Client: The target is the bacterial sulfur carrier protein ThiS: MIVRMGKQSWEFSERMQVRELLRRLNVLPNMVVVVRNGETVTEDEWLEPTDEVEVIRVISGGGGVME

The starting nanobody is: QVQLVESGGGLVQPGGSLRLSCVASGFTDSPNSVYTMGWFRQAPGKEREGLSRILSIPGGYTSYSDSVKGRFTISRDNAKNTVYLQMNSLKPEDTAVYYCARSRWFTLEAEEYKYWGQGTQVTVSS

Modelled complex:
């Protein structure tokens, strides 16, 4: 899968849950929004090797984004 | 057929305010669809400048360029498929054609926006 966060990107060839991706990127689940193929996903959902993923850092409580 | 249409431009005195609107039509979104709406501007002889962006999801996650932060506010009305740019404390250097655009990525880079409106002129002059 191709994963993008800000100016950084990664490629993974294995299936994993969103929580495992976030652990590898060293980000907290409550500090990000995860987007899979143009739709939001939660930390217990699965990411496939063909997915396009964006991890967006957000400020809790809405209205702003940390970049 | 997808379309973005800007409106609300015009002539305003320095220190004045304008609110731009961007109406989207023809997009086939679901409740979980994630996309970014952005506002850009281009003055004669200058490159297109990214001003503000907002995510489509609840919470209205936004960011601003340093040139407009504190003066401009992006917002959206999902019921009307409309994004707004509230422009306050306008200056002559804000004179430009203003564009709304849509991207699948959360970005202010113009080259990452696939869909563009035709633009609306804003002129700030005495």
């Amino acid at each position: 899968m191709i994963v993008r966060m800000g100016k950084q990107s990664w490629e993974f060839s294995e299936r994993m849950q969103v929580r495992e991706l976030l652990r590898r990127l060293n980000v907290l689940p409550n500090m990000v929004v995860v987007v899979r193929n143009g739709e939001t996903v939660t930390e217990d959902e699965w990411l496939e090797p063909t997915d396009e993923v964006e991890v967006i850092r957000v400020i809790s409580g809405g209205g702003g984004v940390m970049e | 057929q997808v379309q973005l249409v800007e409106s609300g431009g015009g002539l305003v005195q320095p220190g004045g305010s304008l609110r731009l609107s961007c109406v989207a039509s023809g997009f086939t979104d679901s409740p979980n669809s994630v996309y970014t709406m952005g506002w850009f501007r281009q003055a004669p002889g200058k490159e297109r400048e990214g001003l503000s962006r907002i995510l489509s999801i609840p919470g209205g996650y936004t960011s601003y360029s340093d040139s407009v932060k504190g003066r401009f506010t992006i917002s959206r009305d999902n019921a009307k498929n409309t994004v707004y740019l509230q422009m306050n404390s306008l200056k002559p250097e804000d004179t430009a054609v203003y564009y709304c655009a849509r991207s699948r990525w959360f970005t202010l880079e113009a080259e990452e926006y696939k869909y563009w409106g035709q633009g609306t002129q804003v002129t700030v002059s005495s």

Consultant: All structures and outcomes here come from computation, with none measured by experiment.

Client: In the binder's CDR3, W105 lies against target R4 and E54. What does W105R do?

Consultant: Predicted affinity is far lower, and no reliable binding pose emerges. The broad indole probably covers those target side chains in a way arginine cannot, and a positive charge may also repel R4.

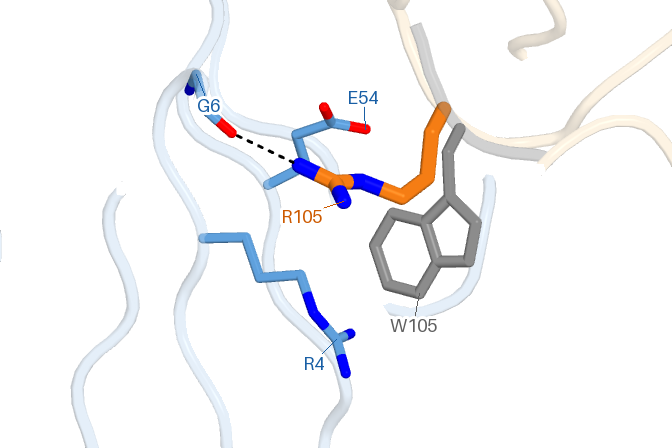
W105R beside target R4, G6 and E54, with the old side chain gray, the new one orange and target residues blue. These views use one predicted model apiece and draw its polar contacts as dashes; only those that persist from model to model count as bonds in the text.

Client: Next door, binder F106 touches target I56 and V65, and its backbone hydrogen-bonds to E54. What about F106Y?

Consultant: The score is about level. Tyrosine keeps the backbone bond and the I56 contact but loses V65, so the added hydroxyl appears to offer no net benefit.

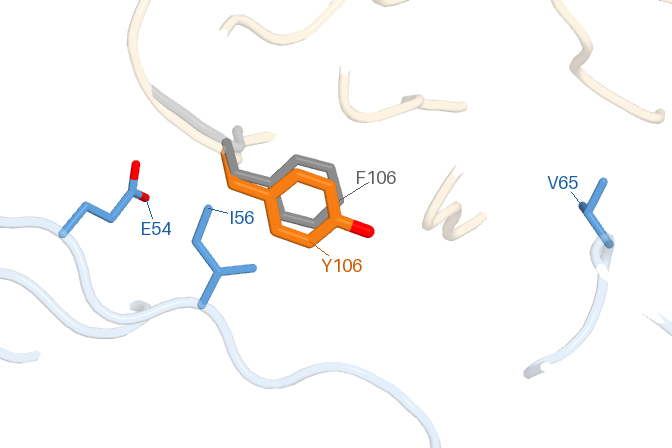
F106Y with target E54, I56 and V65.

Client: In CDR1, N32 contacts target E39 and shares a backbone hydrogen bond with T40. How does N32H fare?

Consultant: Predicted affinity is essentially unchanged. Histidine still meets E39, the T40 bond drops out, and binder R53 gains a salt bridge to target E67. These differences may be minor or may cancel.

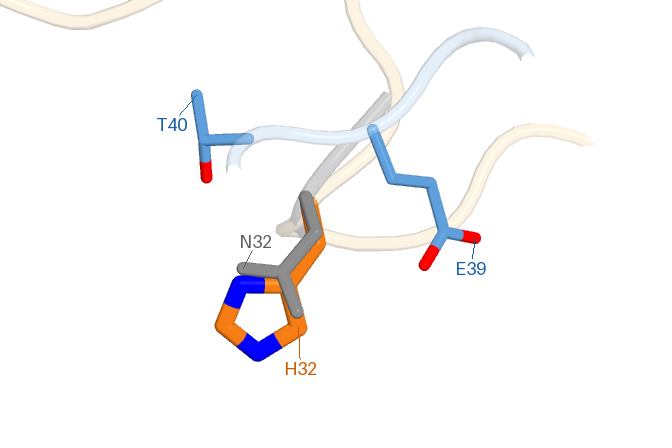
N32H with target E39 and T40.

Client: G59 in CDR2 makes a backbone hydrogen bond with target G63. And G59Q?

Consultant: It roughly ties with the parent. Glutamine finds no lasting partner, and contacts shuffle: binder I57 moves from target V33 to T40, binder P58 and Y61 reach target V58 and M66, and binder F106 leaves target V65. The loop seems to adapt without profit.

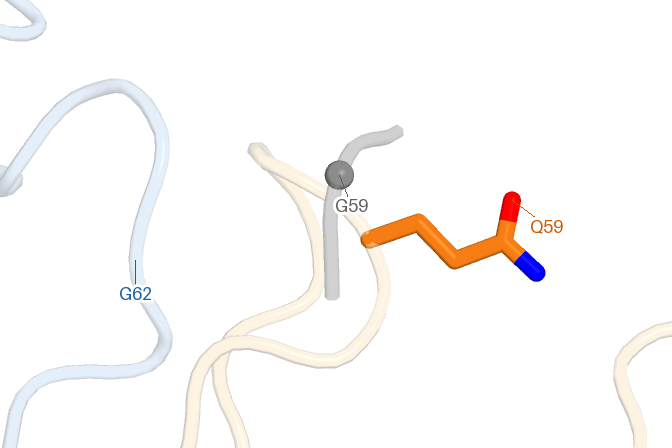
G59Q near target G62.

Client: Back at binder W105, which rests on target R4 and E54, what happens with W105Q?

Consultant: It is predicted to diminish binding sharply, leaving no trustworthy pose. Since neutral glutamine fares like arginine, losing the aromatic ring is a likelier cause than charge alone.

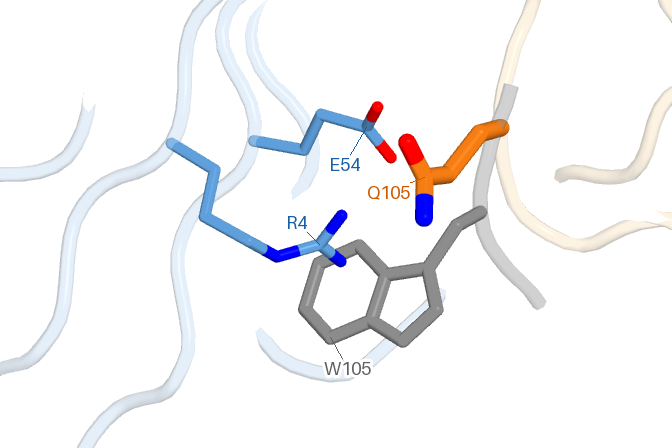
W105Q with target R4 and E54.

Client: V34 in CDR1 sits among target V35, G38, E39 and T40, with a backbone hydrogen bond to G38. What of V34L?

Consultant: That variant is far inferior by the score and cannot be placed on the target with confidence. Leucine is longer and branches farther out, so it may crowd a spot where the backbones come close.

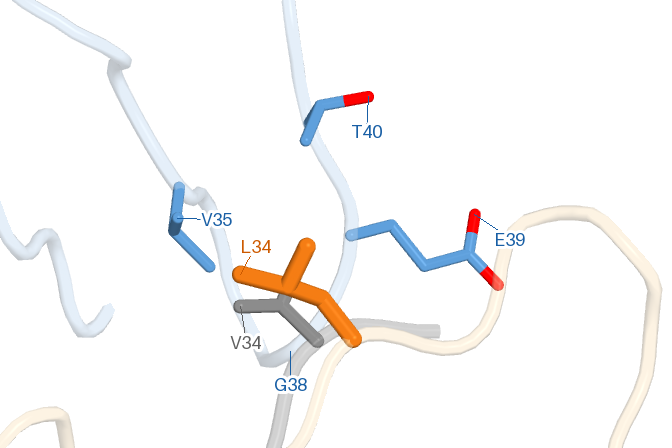
V34L with target V35, G38, E39 and T40.

Client: Binder N32 has its contact with target E39 and its backbone bond to T40. What does N32A give?

Consultant: Predicted binding stays about the same. Alanine, like histidine, touches E39 without the T40 bond, suggesting that the asparagine side chain matters little.

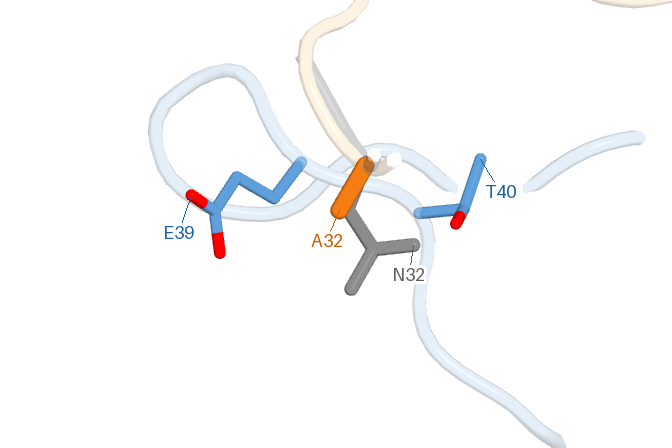
N32A with target E39 and T40.

Client: L55 in CDR2 leans on target I56. How about L55T?

Consultant: Predicted affinity is lower. Threonine makes no stable contact, binder F106 also loses target I56, and binder V34 loses target E39 and T40. The shorter, more polar side chain probably leaves a gap in a hydrophobic cluster.

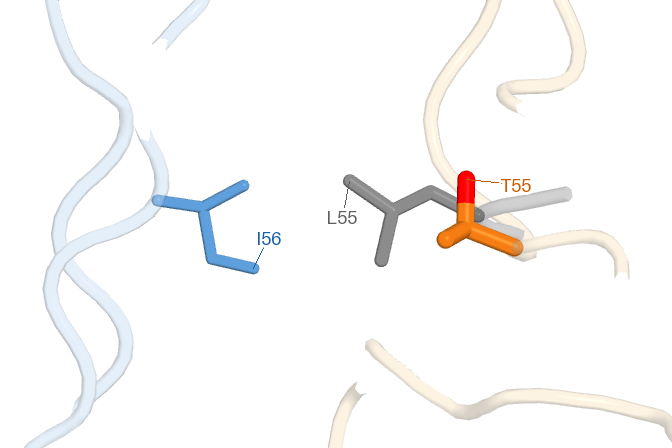
L55T with target I56.

Client: Suppose V34F and W105Q come together, replacing the binder's valine at target V35 and G38 to T40, and its tryptophan at target R4 and E54?

Consultant: The pair is predicted to diminish binding greatly, and no dependable pose results. W105Q does that alone, so the phenylalanine's own effect cannot be read here.

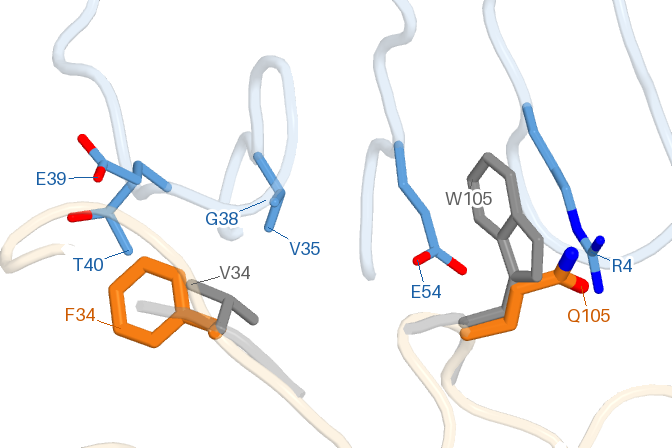
V34F and W105Q laid onto the parent's pose, with target R4, V35, G38, E39, T40 and E54.

Client: In CDR1, S33 grazes target G38 and E39, while V34 nestles against those two, V35 and T40. What about S33T with V34M?

Consultant: This variant is inferior by the score. T33 grazes the same residues. M34 keeps the backbone bond but now lies against target V33, V35 and T40, and binder Y61 picks up target G63. A longer side chain may again fit poorly at position 34, though the two changes are not separated.

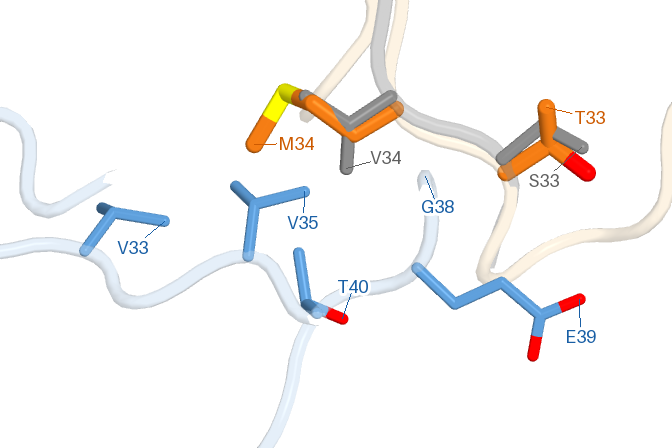
S33T and V34M with target V33, V35, G38, E39 and T40.

Client: L108 in CDR3 has no consistent contact with the target. What does L108K do?

Consultant: Predicted affinity is higher, so this variant replaces the starting design as the parent. The lysine only brushes target E67, but binder R53 forms a salt bridge with that glutamate, and binder Y61 settles against target G63 with a backbone hydrogen bond. Added positive charge plausibly suits the target's acidic C-terminal end, with much of the effect indirect.

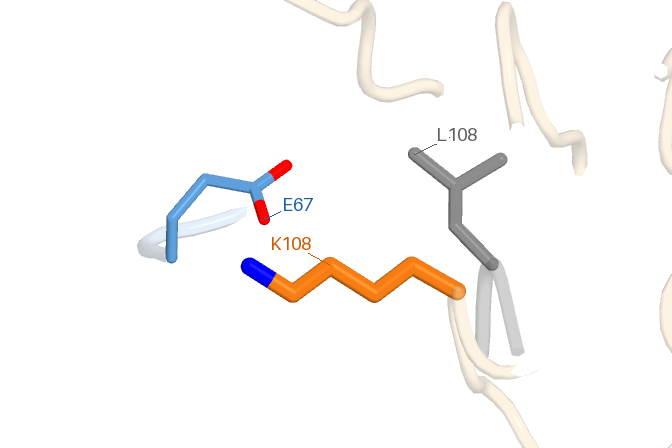
L108K with target E67.

Client: On that parent, binder F106 still meets target I56 and V65 and bonds to E54 through its backbone. And F106W?

Consultant: It is predicted to boost binding, and is carried forward with L108K. Tryptophan keeps the same partners. Elsewhere, binder S30 and N32 hydrogen-bond to target E39 and T40, while binder V34 loses its packing against target G38 and binder Y61 lets go of target G63. The larger ring may cover the hydrophobic patch better than phenylalanine or tyrosine, but the contacts do not settle that.

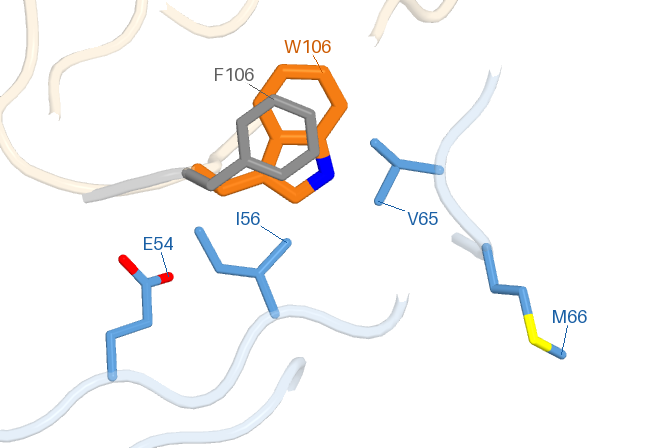
F106W with target E54, I56, V65 and M66.

Client: P58 in CDR2 lacks a regular partner on the target. How does P58F fare?

Consultant: Predicted affinity is lower than the parent's. Phenylalanine reaches target V33 and V58, but binder I57 loses target V33, and binder V34 loses target E39 and T40. The new packing apparently fails to repay what it displaces.

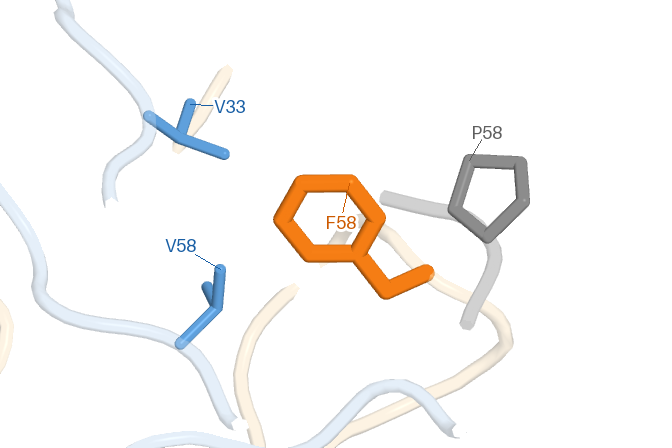
P58F with target V33 and V58.

Client: Nearby, binder G60 skims target G63 and G64. What about G60D?

Consultant: The score hardly moves, and the parent stays. D60 makes a backbone hydrogen bond with target G64, but its carboxylate has no evident partner, which may be why nothing is gained.

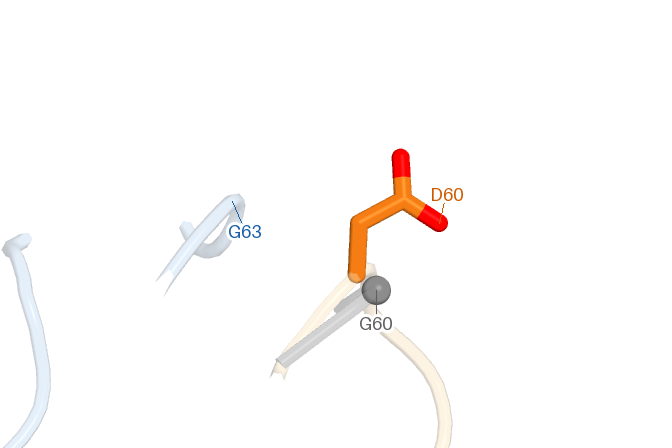
G60D with target G63.

Client: And P58F together with G60D, where the parent's proline has no steady partner and its glycine only skims target G63 and G64?

Consultant: The combination is superior by the score and becomes the parent. F58 again lies against target V33 and V58, while D60 has no persistent contact. Binder Y61 now touches target I56 and G63 and hydrogen-bonds to the backbone of target R57. Binder S30 loses target E39, and binder V34 loses E39 and T40. Neither change helps alone, so the gain belongs to the pair. Perhaps replacing both proline and glycine reshapes the loop so that F58 and Y61 can engage together.

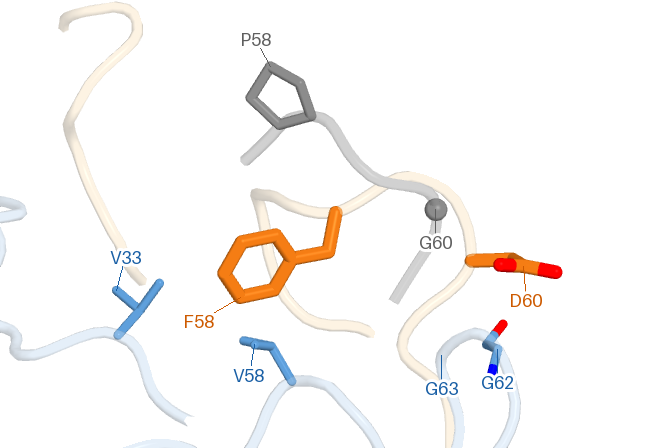
P58F and G60D with target V33, V58, G62 and G63.

Client: T107 in CDR3 lightly touches target R4. What does T107D give?

Consultant: It is predicted to diminish binding, so threonine stays. The aspartate does form a salt bridge with R4, and the contacts do not explain the loss. Binder E112 already pairs with that arginine, so a second acid might cost more in repulsion and lost hydration than it returns.

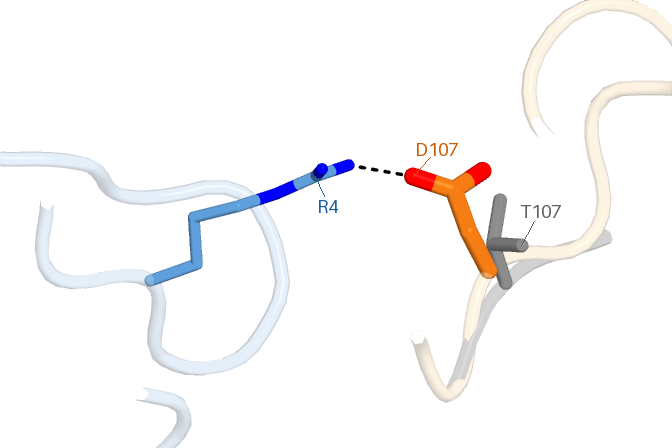
T107D with target R4.

Client: Which design is best overall?

Consultant: The one carrying P58F, G60D, F106W and L108K, which has a confidently modelled interface and far higher predicted affinity than the start: QVQLVESGGGLVQPGGSLRLSCVASGFTDSPNSVYTMGWFRQAPGKEREGLSRILSIFGDYTSYSDSVKGRFTISRDNAKNTVYLQMNSLKPEDTAVYYCARSRWWTKEAEEYKYWGQGTQVTVSS

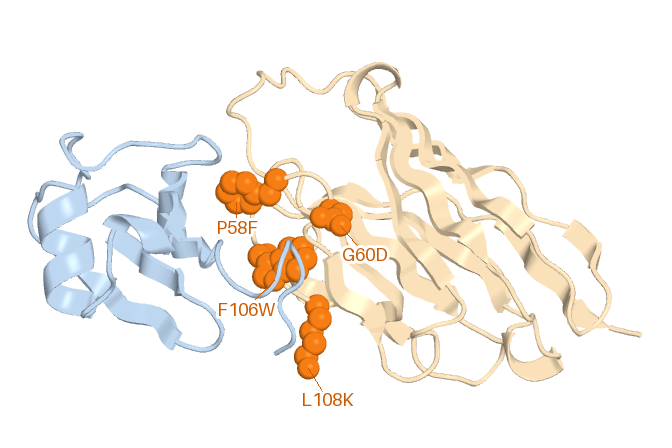
The whole final complex, with the target pale blue, the binder pale orange and side chains that differ from the start as orange spheres.

Client: What does this target want from a binder?

Consultant: The predictions favor aromatic and hydrophobic side chains laid over the target's strands, supported by backbone hydrogen bonds and salt bridges. In CDR3, that means W105 across target R4 and E52 to E54, and tryptophan at 106, its backbone bonded to target E54. Binder R104 and E112 pair with target E52 and R4, though no variant tests them, and lysine is preferred to leucine at 108.

In CDR2, they favor L55 and Y61 against target I56, and F58 on target V33 and V58 provided binder D60 accompanies it. In CDR1, compact V34 suits the spot by target V35 and G38, while binder position 32 tolerates histidine or alanine.

They argue against polar replacements for binder W105 or L55, longer side chains at 34 and aspartate at 107. An extra modelled contact is no guarantee of higher predicted affinity, and neighboring loop changes are worth judging together as well as singly.